The starting design is a helical minibinder of 63 residues, set against RuvC, the bacterial endonuclease that cuts DNA crossover junctions.

Target sequence: MLILGIDPGTQILGYSLLQYEPDAKPQLLLMDVLYLKRIAEFKLRLRKIFDSTLRIIDGYHPDHLAVEAPFVGKNVQSMLKLGKAQGVAIAAALSRDLSYSEYEPAAVKQRVTGNGVASKEQVASVVRSIFDIDSQPRYFDATDALSVAYACYLEQTDPLSDVRKQLRTASHKRPHRASWSDFVSQHPEMKT

Starting binder: MEEDYEIYISKAIEEENLEVAVELAKEYDDFILLIVKLSKVKDPKKKELLEKLRKIAEEYNKQ

Predicted starting complex, target first:
């Protein structure tokens, strides 16, 4: 299982690749940032995010994208820009048939540190300790991306989640994944 | 031209010429592809090369 973690940003975007096998410790394959600050036009920053996310996906072939939701703050225009940056990263992942999950900032902090109001410094310190990272990267965006990937790992490997999944499977039959044929027959206007 | 860049980067890495690879990444403004290609190299120096590349990219983006 390989998780691509992304911390969306309009000046700097963090990304991380976290690999795990069943019953083994997760391994950090790569943690870095995408620099957007030199690109003056916002629409070109969006294109750079899309193209760079595709390069990461086509290079490493992750199974799942974990993204952090934009912080709901007072500046609506900043929130909309962050939402667009996130949306472009999600679109790149979906274009390669990746699944994705979205995490609220407080939920990431809670899963990583046990404290939903932890500072970025506290969260970074915890993930650096878990993955034996000697020094804080210059940009917290990288450790933020690792934190969201790690939160996703914890969710996917939650023992209670496995138990709940087993109980649900026993209580009703899971339908076969819908095919294009099934979808087209239900939507004849898309038949060409 | 994106296809040409990927070919040139791959050749520079095969020739173990990080300086040429870095200049290509600067010219195309695309360090991500270089990071991806270097991460797949089977070489004991891989971690050292990736760390050098991170510092170069960071300095380049300060300008």
């Amino acid at each position: 299982m390989l998780i691509l973690g992304i911390d969306p940003g309009t000046q700097i975007l963090g990304y991380s690749l976290l690999q795990y096998e069943p019953d083994a410790k997760p391994q950090l394959l790569l943690m870095d940032v995408l620099y957007l600050k030199r690109i003056a036009e916002f629409k070109l920053r969006l294109r750079k995010i899309f193209d760079s996310t595709l390069r990461i996906i086509d290079g490493y072939h992750p199974d799942h994208l974990a993204v952090e939701a934009p912080f709901v703050g007072k500046n609506v225009q900043s929130m909309l820009k962050l939402g667009k940056a996130q949306g472009v990263a999600i679109a790149a992942a979906l274009s390669r048939d990746l699944s994705y999950s979205e995490y609220e900032p407080a939920a990431v902090k809670q899963r990583v540190t046990g404290n939903g109001v932890a500072s970025k410094e506290q969260v970074a310190s915890v993930v650096r300790s878990i993955f034996d990272i000697d020094s804080q990267p210059r940009y917290f965006d990288a450790t933020d991306a690792l934190s969201v990937a790690y939160a996703c790992y914890l969710e996917q490997t939650d023992p209670l989640s496995d138990v709940r999944k087993q109980l649900r499977t026993a209580s009703h039959k899971r339908p076969h994944r819908a095919s294009w044929s099934d979808f087209v027959s239900q939507h004849p206007e898309m038949k060409t | 031209m994106e296809e040409d860049y990927e070919i040139y980067i791959s050749k520079a890495i095969e020739e173990e010429n990080l300086e040429v690879a870095v200049e290509l990444a600067k010219e195309y403004d695309d360090f991500i592809l270089l990071i991806v290609k270097l991460s797949k190299v089977k070489d004991p120096k891989k971690k050292e090369l990736l760390e050098k590349l991170r510092k170069i990219a960071e300095e380049y983006n300060k300008q």

Every structure and outcome described here is a computational prediction, and none has been checked at the bench.

The binder's third helix lies across a largely nonpolar patch formed by the target's Tyr15, Leu30, Leu34, Ile56 and Tyr60. The loop just before that helix reaches the target's Lys48 and Arg55. The binder's fourth helix runs alongside, meeting the target's Asp32, Tyr35, Arg38 and Arg138. Each variant is built on the working design, the best one so far, and compared with it.

What does Ile32Met/Asn61Ser do? The binder's Ile32 sits against the target's Tyr15, Leu34, Ser52 and Ile56, while its Asn61 rests on the target's Tyr35 and Arg38.

Result: Predicted binding is sharply reduced, and the binder has no reliable placement. A long, flexible methionine may fit the patch poorly, or serine may be too short to reach, but the two effects cannot be separated.

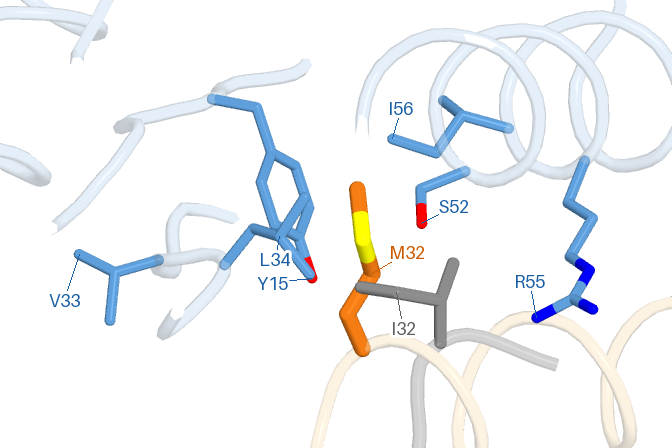
Ile32Met near the target's Tyr15, Leu34, Ser52 and Ile56, with the old side chain in gray, the new one in orange and target residues in blue. Here and below, any dashes link polar atoms that lie close in one sampled model; the text goes by what most predictions agree on, which may be fewer bonds.

How does Ser39Met fare? The binder's Ser39 touches the target's Tyr60 and forms a hydrogen bond with it.

Result: The variant scores below the working design, with an uncertain pose. Methionine gives up the hydroxyl and probably needs more room than this spot offers.

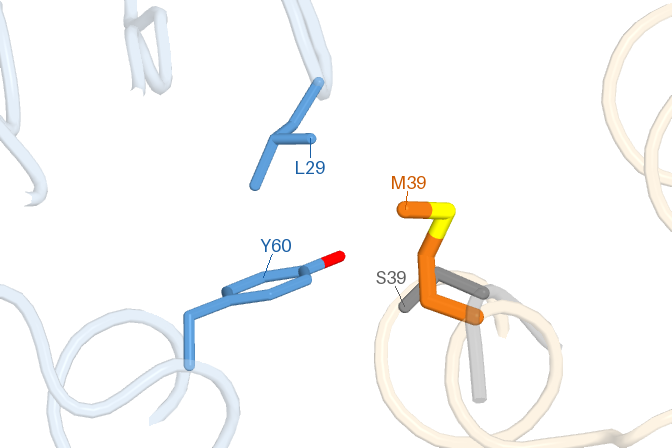
Ser39Met with the target's Leu29 and Tyr60.

What happens with Leu33Arg? The binder's Leu33 leans on the target's Arg55.

Result: Predicted binding is reduced, and no dependable pose emerges. Replacing a nonpolar neighbor of that arginine with a second positive charge likely causes repulsion.

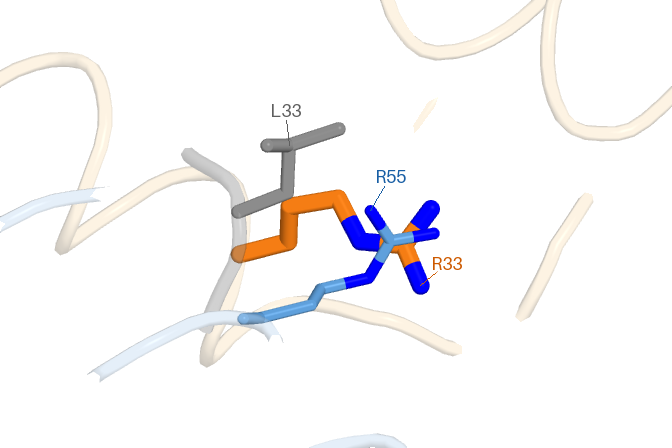
Leu33Arg, overlaid on the earlier pose, beside the target's Arg55.

What about Val36Glu? The binder's Val36, in the third helix, lies over the target's Gly59 and Tyr60.

Result: This scores far below the working design and cannot be placed with confidence. Glycine lets a small nonpolar group approach closely, and a carboxylate there would probably lose its water without gaining a partner.

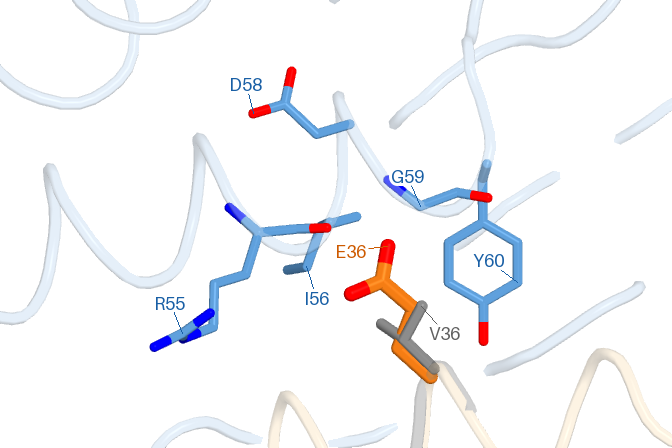
Val36Glu, overlaid on the earlier pose, near the target's Arg55, Asp58, Gly59 and Tyr60.

How does the design respond to Ala57Leu? The binder's Ala57, in the fourth helix, only grazes the target's Tyr35.

Result: Predicted binding is greatly reduced, leaving the pose in doubt. Light contact need not mean spare room, and leucine may push the fourth helix away from the target.

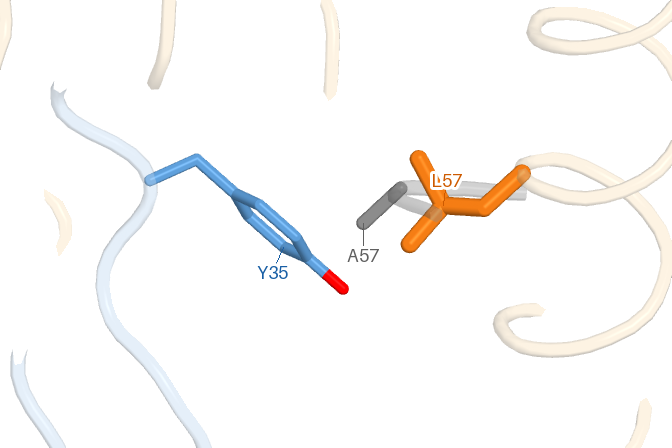
Ala57Leu, overlaid on the earlier pose, with the target's Tyr35.

What comes of Arg54Tyr? The binder's Arg54 lies against the target's Asp32 and makes a salt bridge to it.

Result: The variant scores below the working design, without a trustworthy pose. A neutral, rigid ring is probably a poorer partner for aspartate than a flexible, positive side chain.

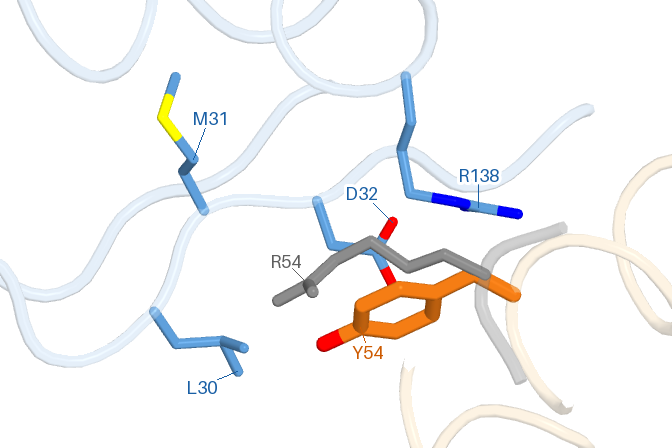
Arg54Tyr near the target's Met31, Asp32 and Arg138.

What is the effect of Asp30Tyr? From the loop before the third helix, the binder's Asp30 touches the target's Arg55 and pairs with its charge.

Result: Predicted binding is heavily reduced, and the placement becomes unreliable. Losing the salt bridge is a plausible cause, perhaps compounded by crowding from the ring.

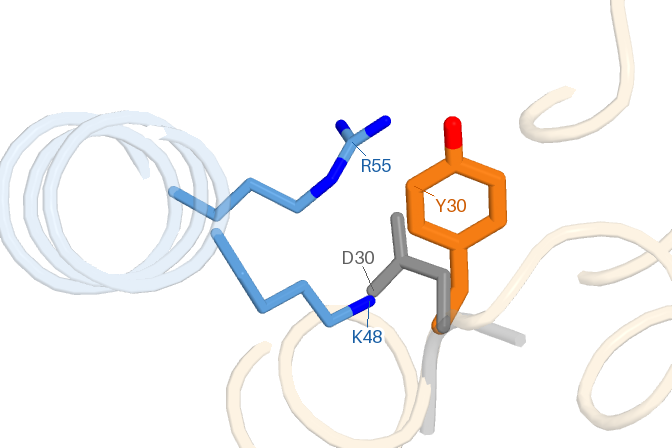
Asp30Tyr, overlaid on the earlier pose, with the target's Lys48 and Arg55.

What does Glu2Pro do? The binder's Glu2, at the start of the first helix, just brushes the target's Arg55.

Result: Predicted binding is essentially unchanged, and the working design stays as it is. Proline makes no lasting target contact. The glutamate probably contributed little, and a helix's first turn often tolerates proline.

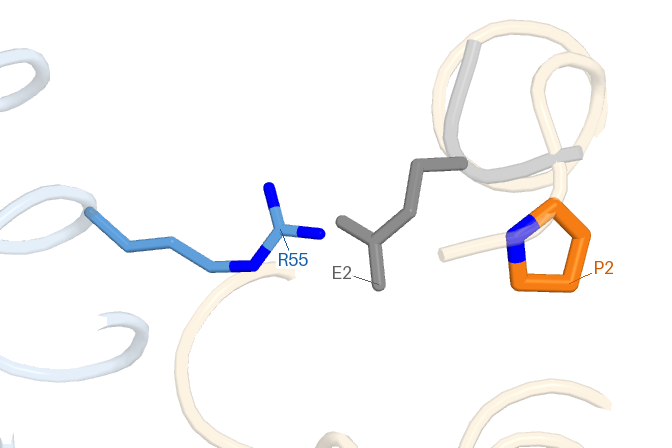
Glu2Pro with the target's Arg55.

How does Leu33Phe fare? Here again the edit replaces the binder's leucine that rests on the target's Arg55.

Result: Predicted binding is improved, and this becomes the working design. Phe33 keeps the contact, and the target's Arg55 also gains a salt bridge from the binder's Glu6 and packing from its Ile32. The binder's Ser39 now reaches the target's Leu30. An aromatic face suits arginine's flat, positive end, which could explain why phenylalanine helps where arginine hurt.

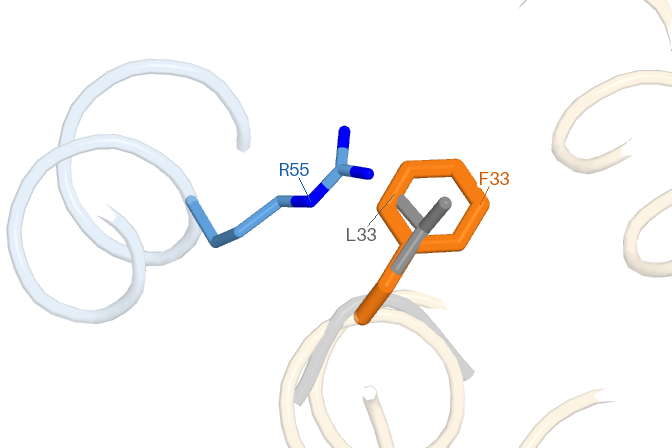
Leu33Phe beside the target's Arg55.

What happens with Ile32Val? In the working design, the binder's Ile32 touches the target's Tyr15, Ser52, Arg55 and Ile56.

Result: The variant scores above the working design and replaces it. Val32 keeps the target's Ser52 and Ile56, picks up Leu34, and lets go of Tyr15 and Arg55. Being one carbon smaller but still branched and nonpolar, valine may let the helix settle more comfortably.

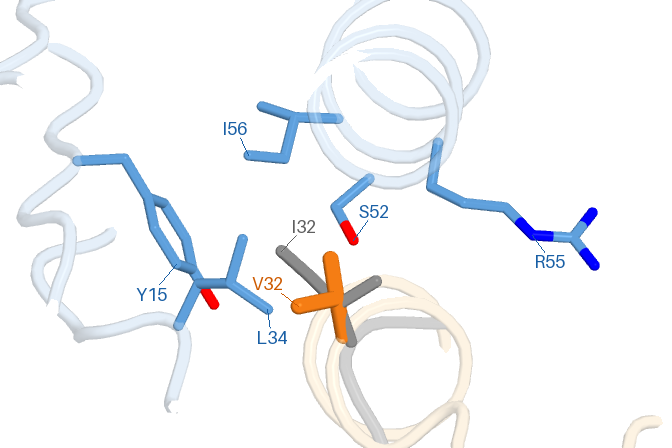
Ile32Val among the target's Tyr15, Leu34, Ser52, Arg55 and Ile56.

What about Tyr28His/Ile35Gln? The binder's Tyr28, in the second helix, has no persistent target contact, while its Ile35 sits on the target's Leu30.

Result: Predicted binding is improved, and both edits are carried forward. His28 also stays clear of the target. Gln35 packs against the target's Leu30 and Tyr15 and forms hydrogen bonds with its Tyr15, Asp32 and Tyr60. Nearby packing shifts: the binder's Asp30, Val36 and Ser39 gain contacts, while its Glu6 and Val32 lose some. An amide can serve polar groups that isoleucine cannot, so glutamine is the likelier contributor, though it is not tried alone.

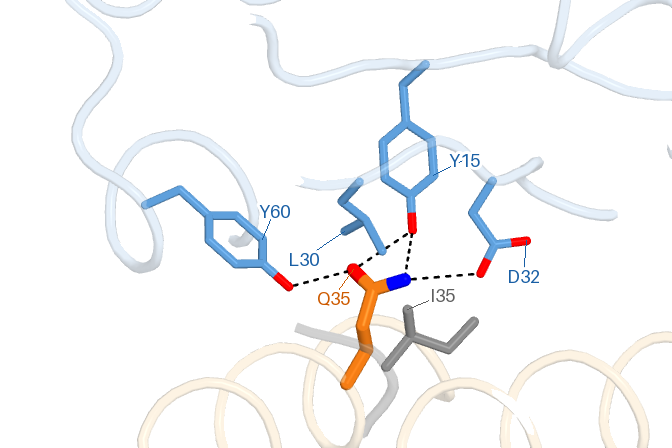
Ile35Gln with the target's Tyr15, Leu30, Asp32 and Tyr60.

What comes of Glu58Tyr? The binder's Glu58, in the fourth helix, lies against the target's Arg138.

Result: This scores far below the working design and yields no convincing pose. The ring may be too bulky, and it removes a negative charge beside an arginine.

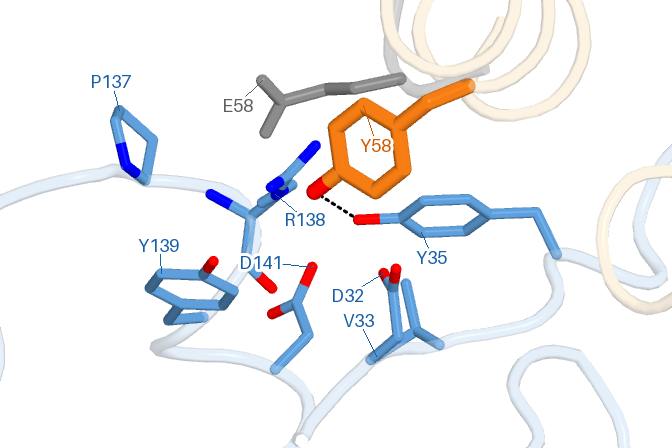
Glu58Tyr near the target's Asp32, Tyr35, Arg138 and Tyr139.

What is the effect of Glu58Gln/Asn61Val? The binder's Glu58 contacts the target's Arg138, and its Asn61 now rests on the target's Tyr35.

Result: Predicted binding is sharply reduced. Gln58 only skims the target's Asp32 and Val33, and Val61 meets the target's Arg38. The binder's Tyr60 loses that arginine, and its Gln35 trades its hydrogen bond to the target's Tyr60 for one involving backbone. New salt bridges, from the binder's Arg54 to the target's Asp32 and the binder's Glu59 to the target's Arg138, do not compensate. The fourth helix seems to shift, and either edit could be responsible.

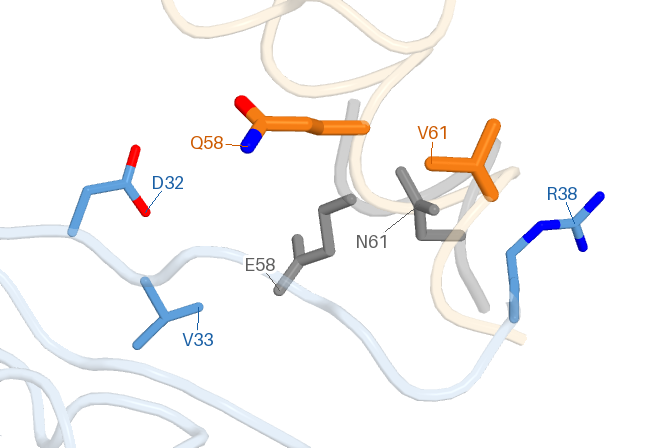
Glu58Gln/Asn61Val, with the old binder overlaid on the new pose, near the target's Asp32, Val33 and Arg38.

How does the design respond to His28Asn? The binder's His28 has no regular partner on the target.

Result: Predicted binding is about unchanged, so histidine stays. Asparagine makes no stable contact either, suggesting that this position matters little to the interface.

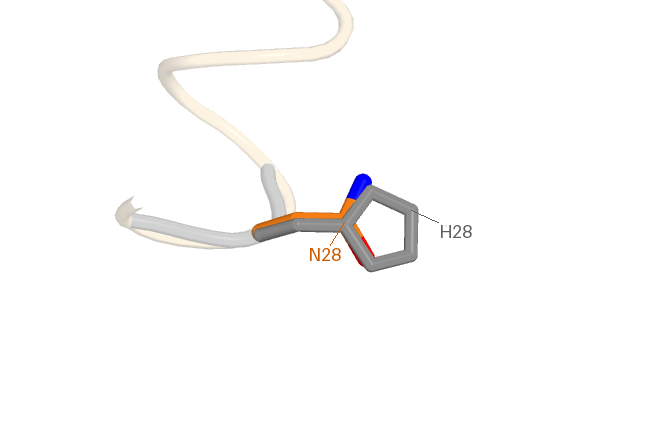
His28Asn, with no target residue close enough to be drawn.

What does Tyr5Phe/Arg54His do? The binder's Tyr5 forms a hydrogen bond with the target's Arg55, and its Arg54 lies against the target's Asp32.

Result: The variant scores far below the working design, with no secure placement. Phenylalanine lacks the bonding hydroxyl, while histidine is shorter than arginine and mostly uncharged. Either loss, or both, could account for the drop.

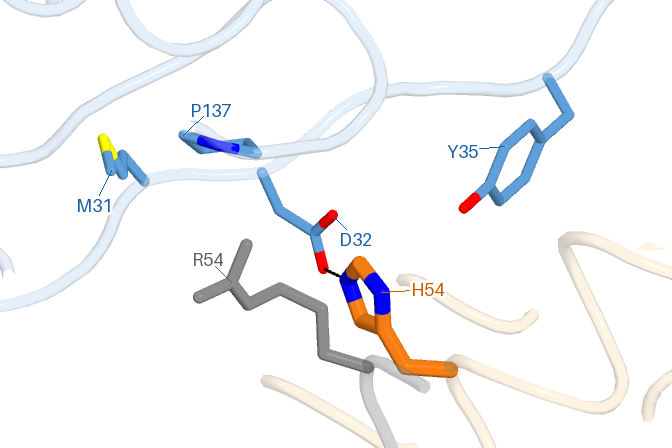
Arg54His near the target's Met31, Asp32 and Tyr35.

The best design overall carries Tyr28His/Ile32Val/Leu33Phe/Ile35Gln. Its predicted binding is greatly improved over the start, and its interface is modelled with confidence.

Final binder: MEEDYEIYISKAIEEENLEVAVELAKEHDDFVFLQVKLSKVKDPKKKELLEKLRKIAEEYNKQ

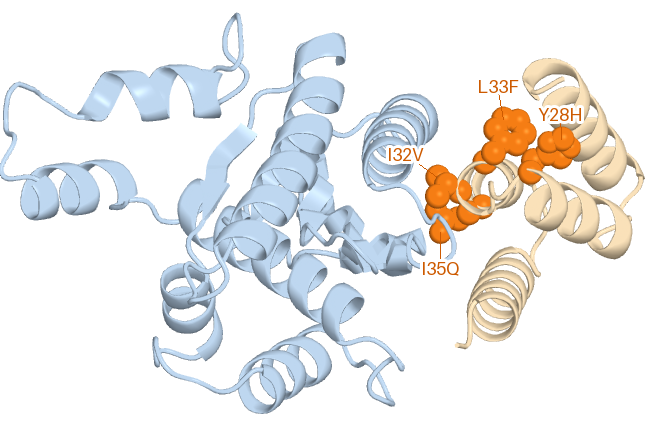
The whole final complex, with the target in pale blue, the binder in pale orange and the side chains that differ from the start as orange spheres.

What does this target want from a binder? Around the target's Arg55, the predictions favor an aromatic ring at binder position 33 and an acid at 30, accompanied in the best design by the binder's Tyr5 and Glu6. Along the third helix they favor compact side chains: valine at 32 against the target's Ile56, valine at 36 over its Gly59, and serine at 39 by its Tyr60. Binder position 35 appears to suit an amide that can bond with the target's Tyr15, Asp32 and Tyr60.

On the fourth helix, the predictions favor keeping the binder's Arg54 by the target's Asp32, its Glu58 by the target's Arg138, and a small residue at 57. The case for keeping the binder's Asn61 and Tyr5 is weaker, since both were changed only alongside other edits. The things to avoid are positive charge at binder position 33, negative charge at 36, extra bulk at 39 or 57, and tyrosine in place of the charged residues at 30, 54 and 58.